# Editing a nanobody against an acyl-CoA thioesterase

The target is an acyl-CoA thioesterase from Balneolaceae: MGYVYNGRYLEYFEAARTEMIRSYGLSYRNMEDEGIMLPVINAELEYKSPVFYDEEINIKVLLYEVPVARLVTYYKVVANERQKLCVEGKVVLCFMDEETRRPIRAPKFFLDSIPNFSK

The starting binder is a nanobody of 125 residues: QVQLVETGGGLVQAGGSLRLSCAASGRTGRIYAMAWFRQAPGTEREFVALISYLGRAEYADSVKGRFVISRDNDKNMAYLQMNSLKSEDTAIYYCGARTYFVVGGRRRASAYDYWGQGTQVTVSS

A model of the two together, with the target as the first chain:
């Protein structure tokens, strides 16, 4: 073998997204405490080149849109030494009320914490 | 499109202080992190300091305790306060910015898509 299994990238994206959310002063724990779930409802990946075991990578997490009912995130996996774009990804999450299990709009505290993309 | 302009470079005596400024313009609402790098003749661009959107800072070991990075998100400015300067700090200092969150390699020059023209810092004995 010698390269990263294709399914592993979704785990990488989840970890990177969690770190991005924390970088805004938020957390999945705080959202759960407010009765809000953020489940993944769609994931799309494009495998352009394999990543080899022990190869250093960076994972760029991009947020282009202010969320309304969905949080849409984009990912680029780049091999650091080769400067090679290896994987592109898109993950869509839905804000959901934990008790009713129904979709909701992104809560105000979430919107207030993220950058103003229109500027 | 983000444009970056550095100011504040110059000649300073060893042990002295200097404050660099980086003004960002354009689509600044998407700037996640700003960073300072430096380059001496015959070397590759070297990481100095970075600061995230919420003000979390990281420093190269060689400048830790002497340099302080800060930012003013309302003014779209980043600053580098350089204290206890040494001759080894002589270099062109570049401001960089990126518009995304990154895991892995955040101190690499390749993690920054926008660059200023650089400002010369010269530390004399």
């Amino acid at each position: 073998m010698g390269y990263v299994y294709n399914g592993r990238y979704l785990e990488y994206f989840e970890a990177a997204r969690t770190e991005m959310i924390r970088s805004y002063g938020l957390s999945y724990r705080n959202m759960e405490d407010e009765g809000i779930m953020l489940p993944v409802i769609n994931a799309e990946l494009e495998y352009k080149s394999p990543v080899f075991y022990d190869e250093e990578i960076n994972i760029k997490v991009l947020l282009y849109e202010v969320p309304v009912a969905r949080l849409v995130t984009y990912y680029k996996v780049v091999a650091n030494e080769r400067q090679k774009l290896c994987v592109e990804g898109k993950v869509v999450l839905c804000f959901m009320d934990e008790e009713t299990r129904r979709p909701i709009r992104a809560p105000k505290f979430f919107l207030d914490s993220i950058p103003n993309f229109s500027k | 499109q983000v444009q970056l302009v550095e100011t504040g470079g110059g000649l300073v005596q060893a042990g002295g202080s200097l404050r660099l400024s980086c003004a960002a313009s354009g689509r600044t609402g998407r700037i996640y992190a700003m960073a300072w790098f430096r380059q001496a003749p015959g070397t590759e661009r070297e990481f100095v300091a970075l600061i995230s959107y919420l003000g979390r800072a990281e420093y190269a070991d060689s400048v830790k305790g002497r340099f302080v990075i800060s930012r003013d998100n309302d003014k779209n400015m980043a600053y580098l306060q350089m204290n206890s300067l040494k001759s080894e700090d002589t270099a062109i200092y570049y401001c960089g910015a990126r518009t995304y969150f990154v895991v892995g390699g955040r101190r690499r020059a390749s993690a920054y898509d926008y660059w200023g023209q650089g400002t010369q810092v010269t530390v004399s004995s």

The site on the target combines a helical surface (A16, E19, M20, S23, Y24), a strand (I57 to L62) and the C-terminal stretch (S113 to K119). The nanobody's CDR3 lies along the strand, while CDR1 and CDR2 meet the helix and the C-terminal stretch. Numbering is sequential along each chain and follows no antibody scheme.

All complexes here are computed models, so every binding outcome is a prediction, not a measurement. Each round edits the template, meaning the most favorable design up to that point.

## Round 1: Y100K/R108L/S110G

All three edits fall in CDR3. Y100 hydrogen-bonds to target K60 and rests against K60 and L62. R108 forms salt bridges with target E56 and E81 and contacts N80, while S110 hydrogen-bonds to target Q83.

According to the structural model, Y100K/R108L/S110G greatly decreases binding. The variant cannot be placed reliably, so its contacts are unknown. Putting lysine beside target K60 may cause repulsion, but the other edits also remove polar side chains. The template stays.

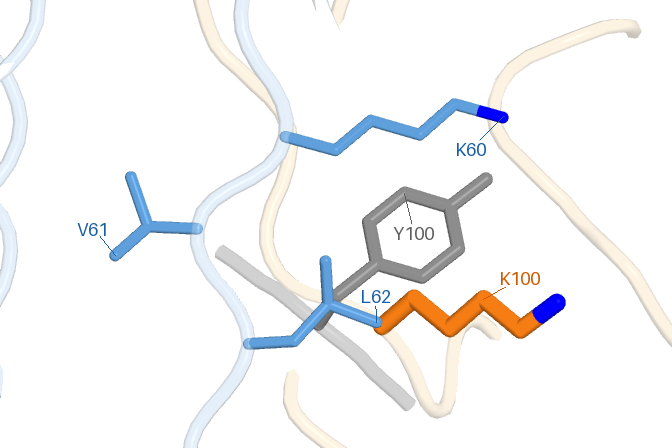
Y100K laid onto the template's pose near target K60, V61 and L62, with the old side chain gray, the new one orange and target residues blue. Throughout, dashed lines are the polar contacts of just the one model drawn; a bond that most other predictions lack is treated as absent in the text.

## Round 2: V103N

V103 in CDR3 touches target A16 and makes a main-chain hydrogen bond with target I59.

With V103N, affinity will probably increase. Asparagine keeps the main-chain pairing, lies against I59 and adds a hydrogen bond to its backbone. A small amide is well suited to the exposed polar groups of a strand edge, which likely explains the gain. It comes even though R108 loses its salt bridges and V102 its contact with target N58. The variant becomes the template.

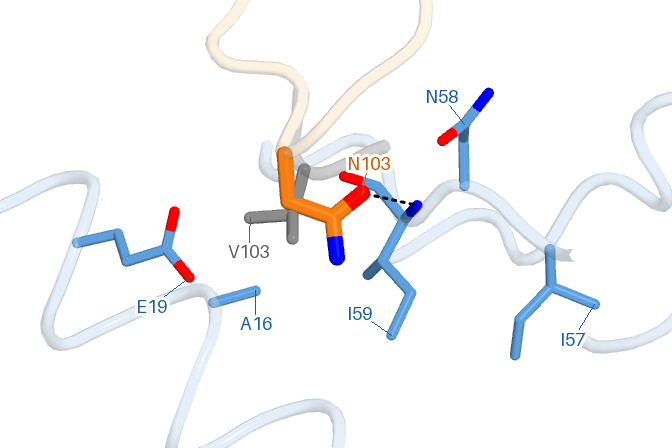
V103N beside target A16, E19 and I57 to I59.

## Round 3: F101Y/G104Y

In CDR3, F101 nestles among target E19, M20, S23 and V61 and pairs its backbone with V61. G104 only grazes target N58.

The variant's predicted grip is much looser than before, and no dependable complex emerges. A hydroxyl may be hard to accommodate in the space around F101, or a ring at 104 may crowd the strand. Neither edit is kept.

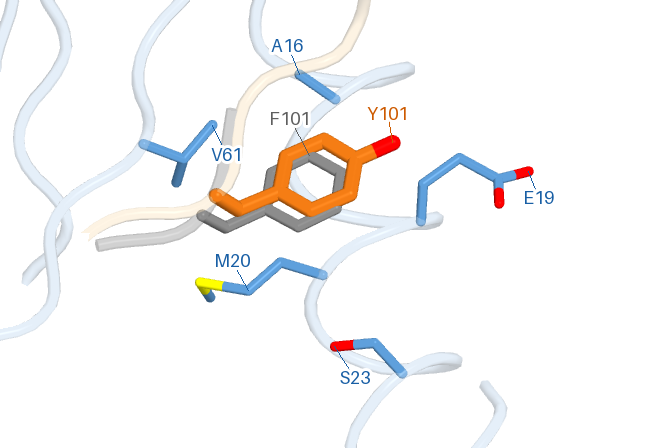
F101Y among target A16, E19, M20, S23 and V61.

## Round 4: V102F

V102, between the two CDR3 residues that pair with the strand, leans on target K60.

The modeled interface after V102F is plausibly far less stable. No trustworthy binding mode is found. Since this edit stands alone, the loss belongs to it: the ring is probably too bulky here, and it also gives up the β-branching that favors an extended backbone. V102 remains.

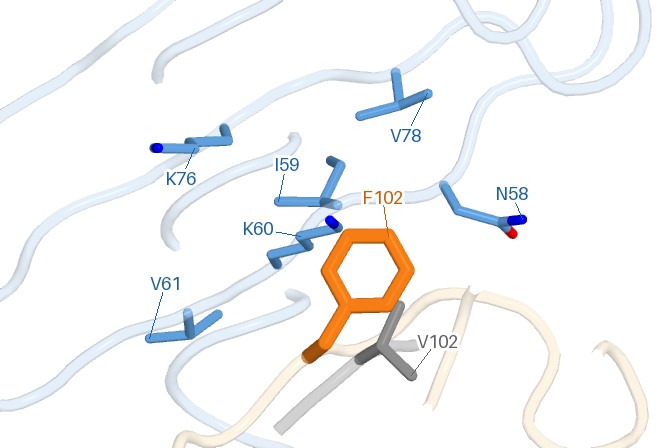
V102F laid onto the template's pose near target N58 to V61, K76 and V78.

## Round 5: G29S/V102A

G29 in CDR1 shares a backbone hydrogen bond with target K119, and V102 contacts target K60.

According to the model, G29S/V102A sharply decreases binding, again leaving the placement uncertain. Alanine, like phenylalanine, lacks a β-branch, while serine may restrict a backbone shape that glycine allows. Either could be responsible, and both are dropped.

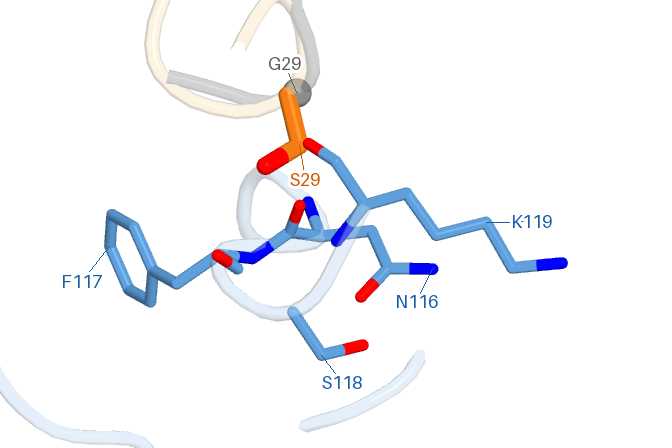
G29S laid onto the template's pose near target N116 to K119.

## Round 6: G29R/Y53R

G29 holds its backbone bond to target K119. Y53 in CDR2 lightly brushes target S113 and P115.

With these edits, affinity will probably decrease. R53 lies against target P115, but R29 loses the K119 bond and merely skims P115 and N116. That lost bond is a possible cause, as is added positive charge near a target lysine. The template is unchanged.

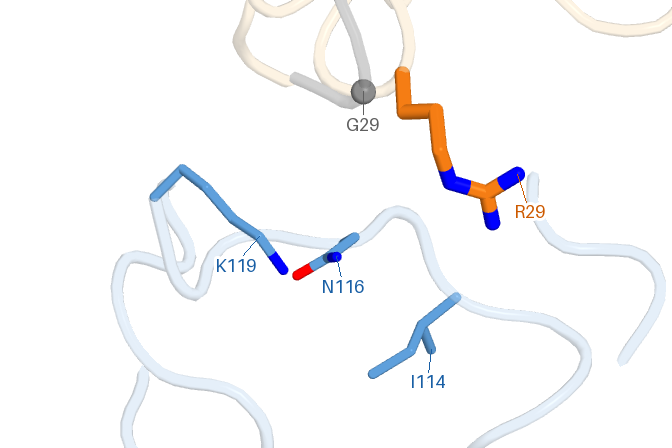
G29R near target I114, N116 and K119.

## Round 7: Y32H/F101L

Y32 in CDR1 hydrogen-bonds to target S23 and lies against Y24. F101 sits between the target's helix and V61.

The variant's computed grip is far looser than before, with no credible pose to inspect. Both replacements are smaller, so the binder may cover the helix less well, although their effects cannot be separated. Y32 and F101 stay.

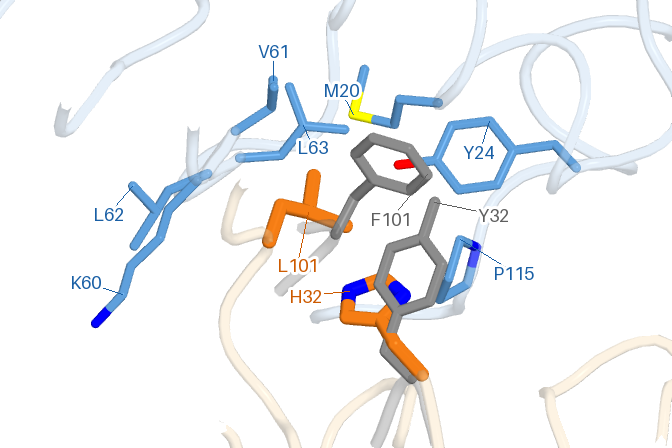
F101L and Y32H laid onto the template's pose near target M20, Y24, K60 to L63 and P115.

## Round 8: L54G/V102T

L54 in CDR2 rests on target S23 and Y24, and V102 on target K60.

The interface after L54G/V102T is predicted to be much more stable. The new residues themselves touch little: G54 grazes target S23, and T102 grazes N58 to K60. Their neighbors shift, however. Y53 gains contact with target I114, R30 moves from target F117 to Y64, and F101 exchanges target S23 for A16. Y100 loses its hydrogen bond to K60.

Removing leucine may let the binder settle differently, while threonine preserves valine's branched shape beside polar target residues. Neither edit can take sole credit, and both enter the template.

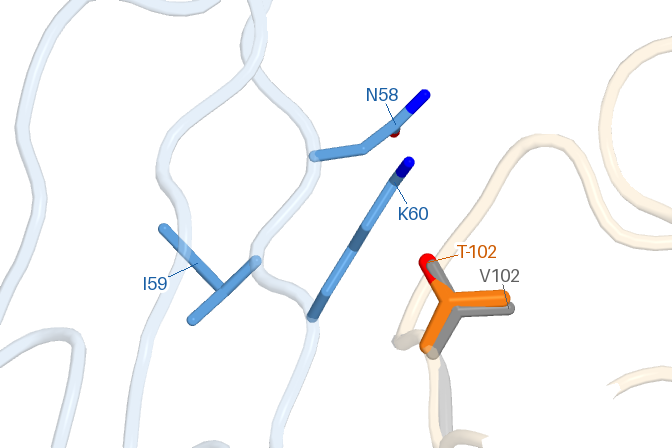
V102T alongside target N58, I59 and K60.

## Round 9: T28I/R108D

T28 in CDR1 has only a glancing contact with target K119, as R108 now does with target N80 and Q83.

According to the model, T28I/R108D decreases binding. I28 still grazes K119 and D108 grazes N80, so the contacts explain little. Charge reversal near target E56 and E81, the former partners of R108, may be unfavorable. The edits are discarded.

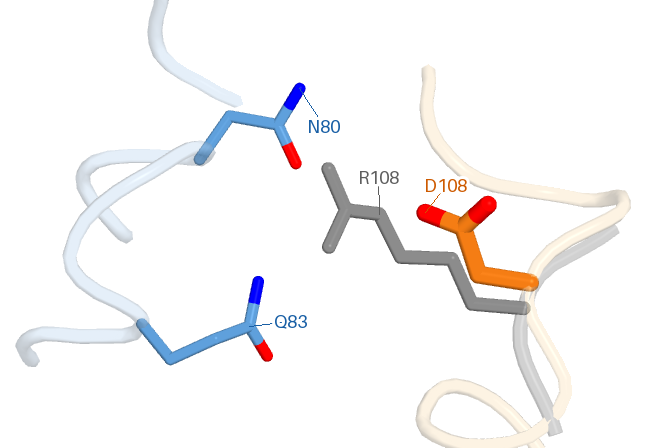
R108D near target N80 and Q83.

## Round 10: Y53H/G105A/R108E

Y53 now spans target Y24, I114 and P115. In CDR3, G105 skims target N58, and R108 skims N80 and Q83.

With this combination, affinity will probably fall steeply. H53 retains only P115, A105 still skims N58, and E108 finds no lasting partner. F101 also loses target A16. Reduced hydrophobic coverage at 53 is a likely contributor, perhaps compounded by another acid at 108. The template stands.

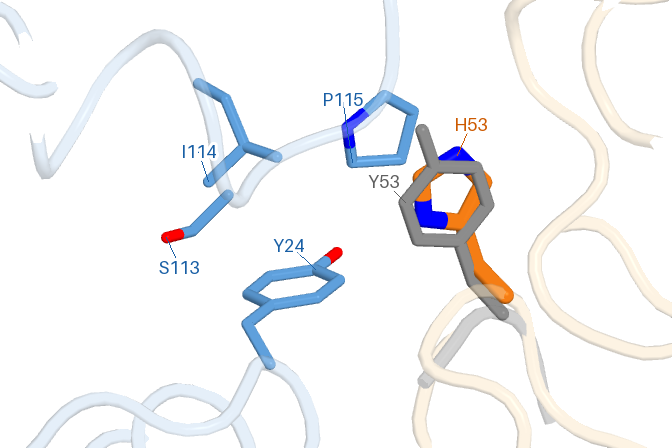
Y53H beside target Y24 and S113 to P115.

## Round 11: G29T/R30S/N103K

G29 bonds to the backbone of target K119, R30 lies against target Y64, and N103 is hydrogen-bonded to target I59.

The variant's modeled grip is much looser than before, despite several new contacts. T29 touches target N116 and K119 and bonds to the K119 backbone. K103 keeps the main-chain pairing, reaches target A16 and forms a salt bridge with E19, and Y100 regains its bond to K60. However, S30 loses Y64, and the extra bond from 103 to I59 disappears. Those losses may outweigh the gains. Nothing is carried forward.

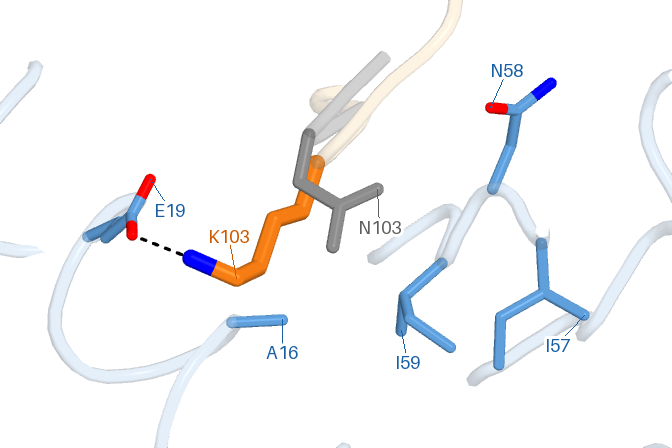
N103K near target A16, E19 and I57 to I59.

## Round 12: R56I/T99P

Neither R56 in CDR2 nor T99 in CDR3 touches the target consistently.

The predicted interface after R56I/T99P is about as stable as before. I56 settles against target S23, and P99 brushes target L62. R30 trades target Y64 for a hydrogen bond to the F117 backbone. These changes may be minor or may cancel, and the template is retained.

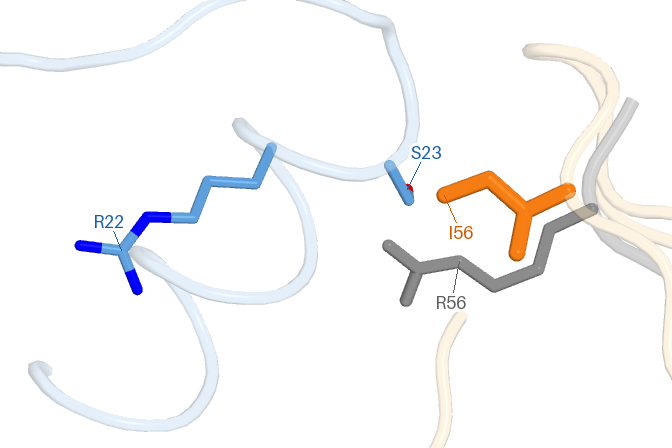
R56I near target R22 and S23.

## Round 13: R56I/S110N/A111N

R56I returns with two CDR3 edits. R56 and A111 have no regular target contact, and S110 only grazes target Q83.

According to the model, this combination increases binding. I56 again meets target S23, N110 hydrogen-bonds to Q83, and N111 lightly touches K60. Y100 recovers its hydrogen bond to K60. Because R56I brought no net gain alongside T99P, the asparagines may matter, with the longer amide at 110 reaching Q83 more readily than serine. No edit is isolated, and all three join the template.

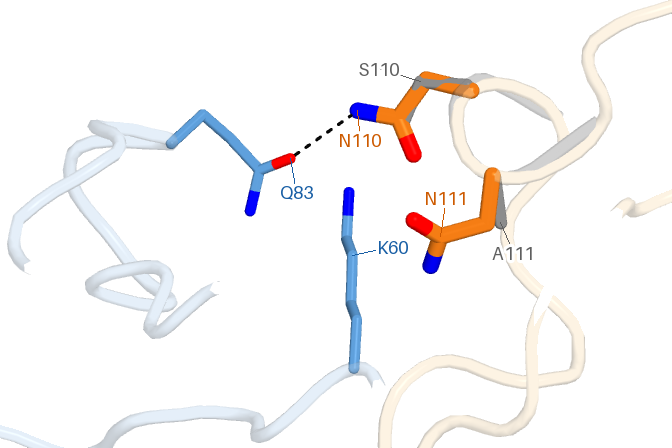
S110N and A111N near target K60 and Q83.

## Round 14: G29I/Y32H/N103Y

G29 and N103 bond to the backbones of target K119 and I59, respectively. Y32 bonds to target S23 and contacts Y24.

With these edits, affinity will probably drop a long way. Y103 keeps the main-chain pairing and spreads over target A15, A16, E19 and I59, but lacks asparagine's extra bond. I29 just brushes target F117, and H32 keeps Y24 without bonding to S23.

Elsewhere, S52 and G54 gain bonds to the S23 backbone, R30 moves from target Y64 to P115, I56 leaves S23, and Y100 loses its K60 bond. Broader contact at 103 seems not to compensate for the lost anchors. The template holds.

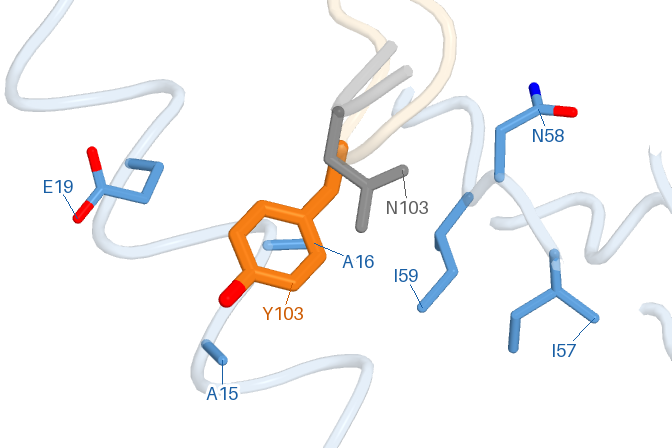
N103Y against target A15, A16, E19 and I57 to I59.

## Round 15: R108K

In the current template, R108 hydrogen-bonds to target N80.

The R108K variant's expected grip is about the same as before. Lysine keeps the positive charge but only grazes N80, suggesting that this hydrogen bond contributes little. With no gain, R108 stays.

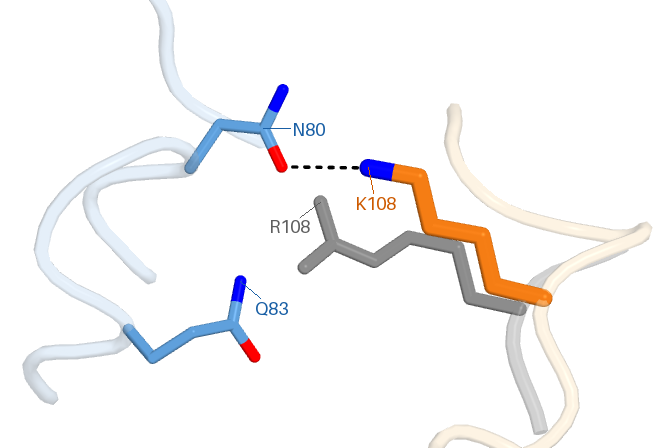
R108K near target N80 and Q83.

## Round 16: G29S/R30S/G54L

G29 pairs with the backbone of target K119, R30 contacts target Y64, and G54 skims target S23.

The modeled interface after these edits is plausibly less stable. S29 gives up the K119 bond and meets target P115, while S30 only brushes N116. The restored L54 again covers target S23 and Y24, but Y53 loses I114 and I56 loses S23. This fits the idea that leucine obstructs its neighbors, although the CDR1 edits could also account for the decline. None is adopted.

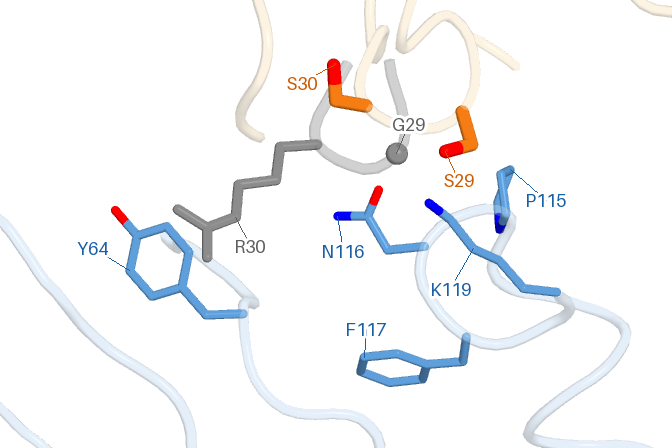
G29S and R30S near target Y64, P115 to F117 and K119.

## Round 17: G104A/N111F

These CDR3 residues touch the target only lightly, G104 at N58 and N111 at K60.

According to the model, G104A/N111F greatly decreases binding, and the binder's position becomes uncertain. Both variants that replace G104 behave this way, so the loop may need glycine's flexibility. Phenylalanine could also crowd the polar surface near K60. The template is kept.

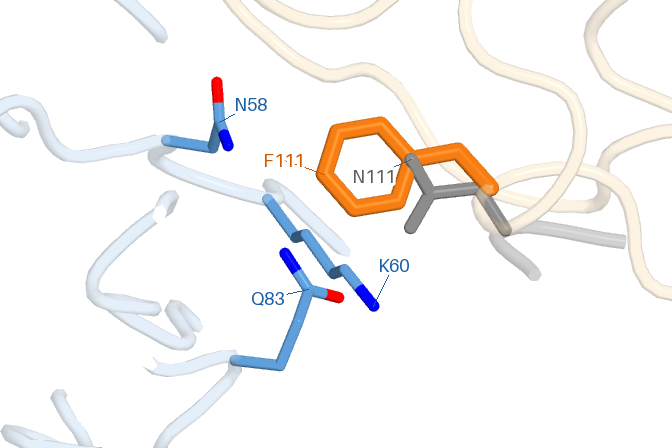
N111F near target N58, K60 and Q83.

## Round 18: R27S/Y32A/Y53W

R27 in CDR1 brushes target F117 to K119. Y32 engages target S23 and Y24, and Y53 covers target Y24, I114 and P115.

With these edits, affinity will probably decrease greatly. W53 keeps tyrosine's partners and adds a bond to the backbone of target S113. S52, G54 and F101 also gain contacts with target S23. Yet A32 loses touch with the target, S27 only grazes K119, and Y100 loses its K60 bond. Removing Y32 is a likely cause and may mask any benefit from tryptophan. The edits are set aside.

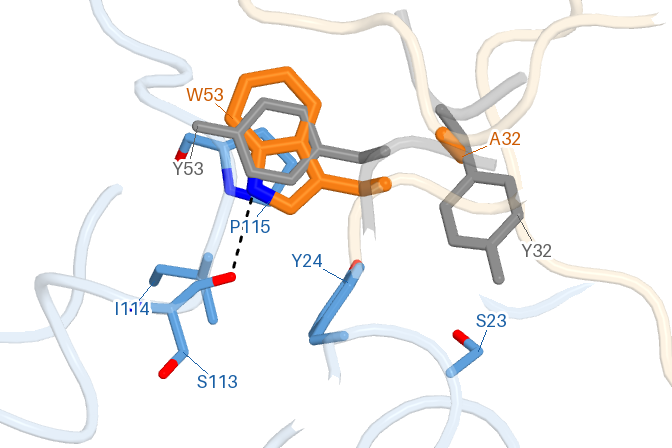
Y53W and Y32A near target S23, Y24 and S113 to P115.

## The final design

The best design overall comes from round 13 and carries L54G/R56I/V102T/V103N/S110N/A111N. Its interface is modeled with confidence, and it is predicted to bind far better than the starting nanobody.

Its sequence is: QVQLVETGGGLVQAGGSLRLSCAASGRTGRIYAMAWFRQAPGTEREFVALISYGGIAEYADSVKGRFVISRDNDKNMAYLQMNSLKSEDTAIYYCGARTYFTNGGRRRANNYDYWGQGTQVTVSS

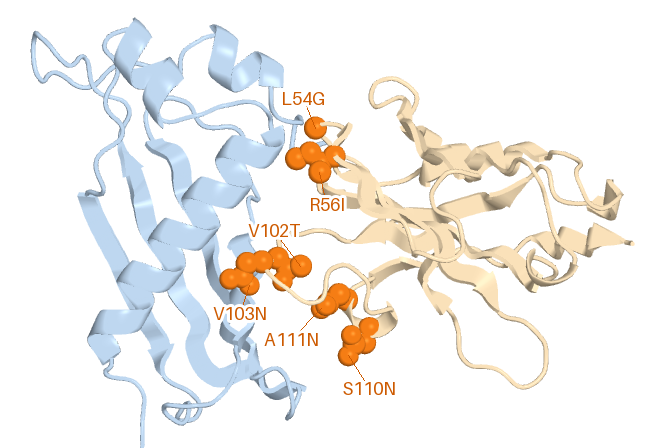
The final complex, with the target pale blue, the binder pale orange and side chains that differ from the start shown as orange spheres.

## What this target wants from a binder

The predictions favor a CDR3 that pairs with the target's strand, through F101 to target V61 and N103 to target I59. Asparagine at 103 is the only gain traced to a single edit. Between them, position 102 does best with a compact β-branched residue, and phenylalanine is strongly disfavored.

Aromatic side chains carry much of the remaining interface: Y100 on target K60 and L62, F101 on A16, E19 and M20, Y32 on S23 and Y24, and Y53 on Y24, I114 and P115. Around them, the models favor G29 for the target K119 backbone, R30 for target Y64, and G54 with I56 near target S23. N110 supplies an amide for target Q83, and position 108 accepts arginine or lysine.

The predictions argue against shrinking those aromatics, replacing G29 or G104, or placing an acid at 108, though these cautions all rest on combined edits. They also suggest that a new salt bridge or a broader contact is a poor trade when established anchors are lost along the way.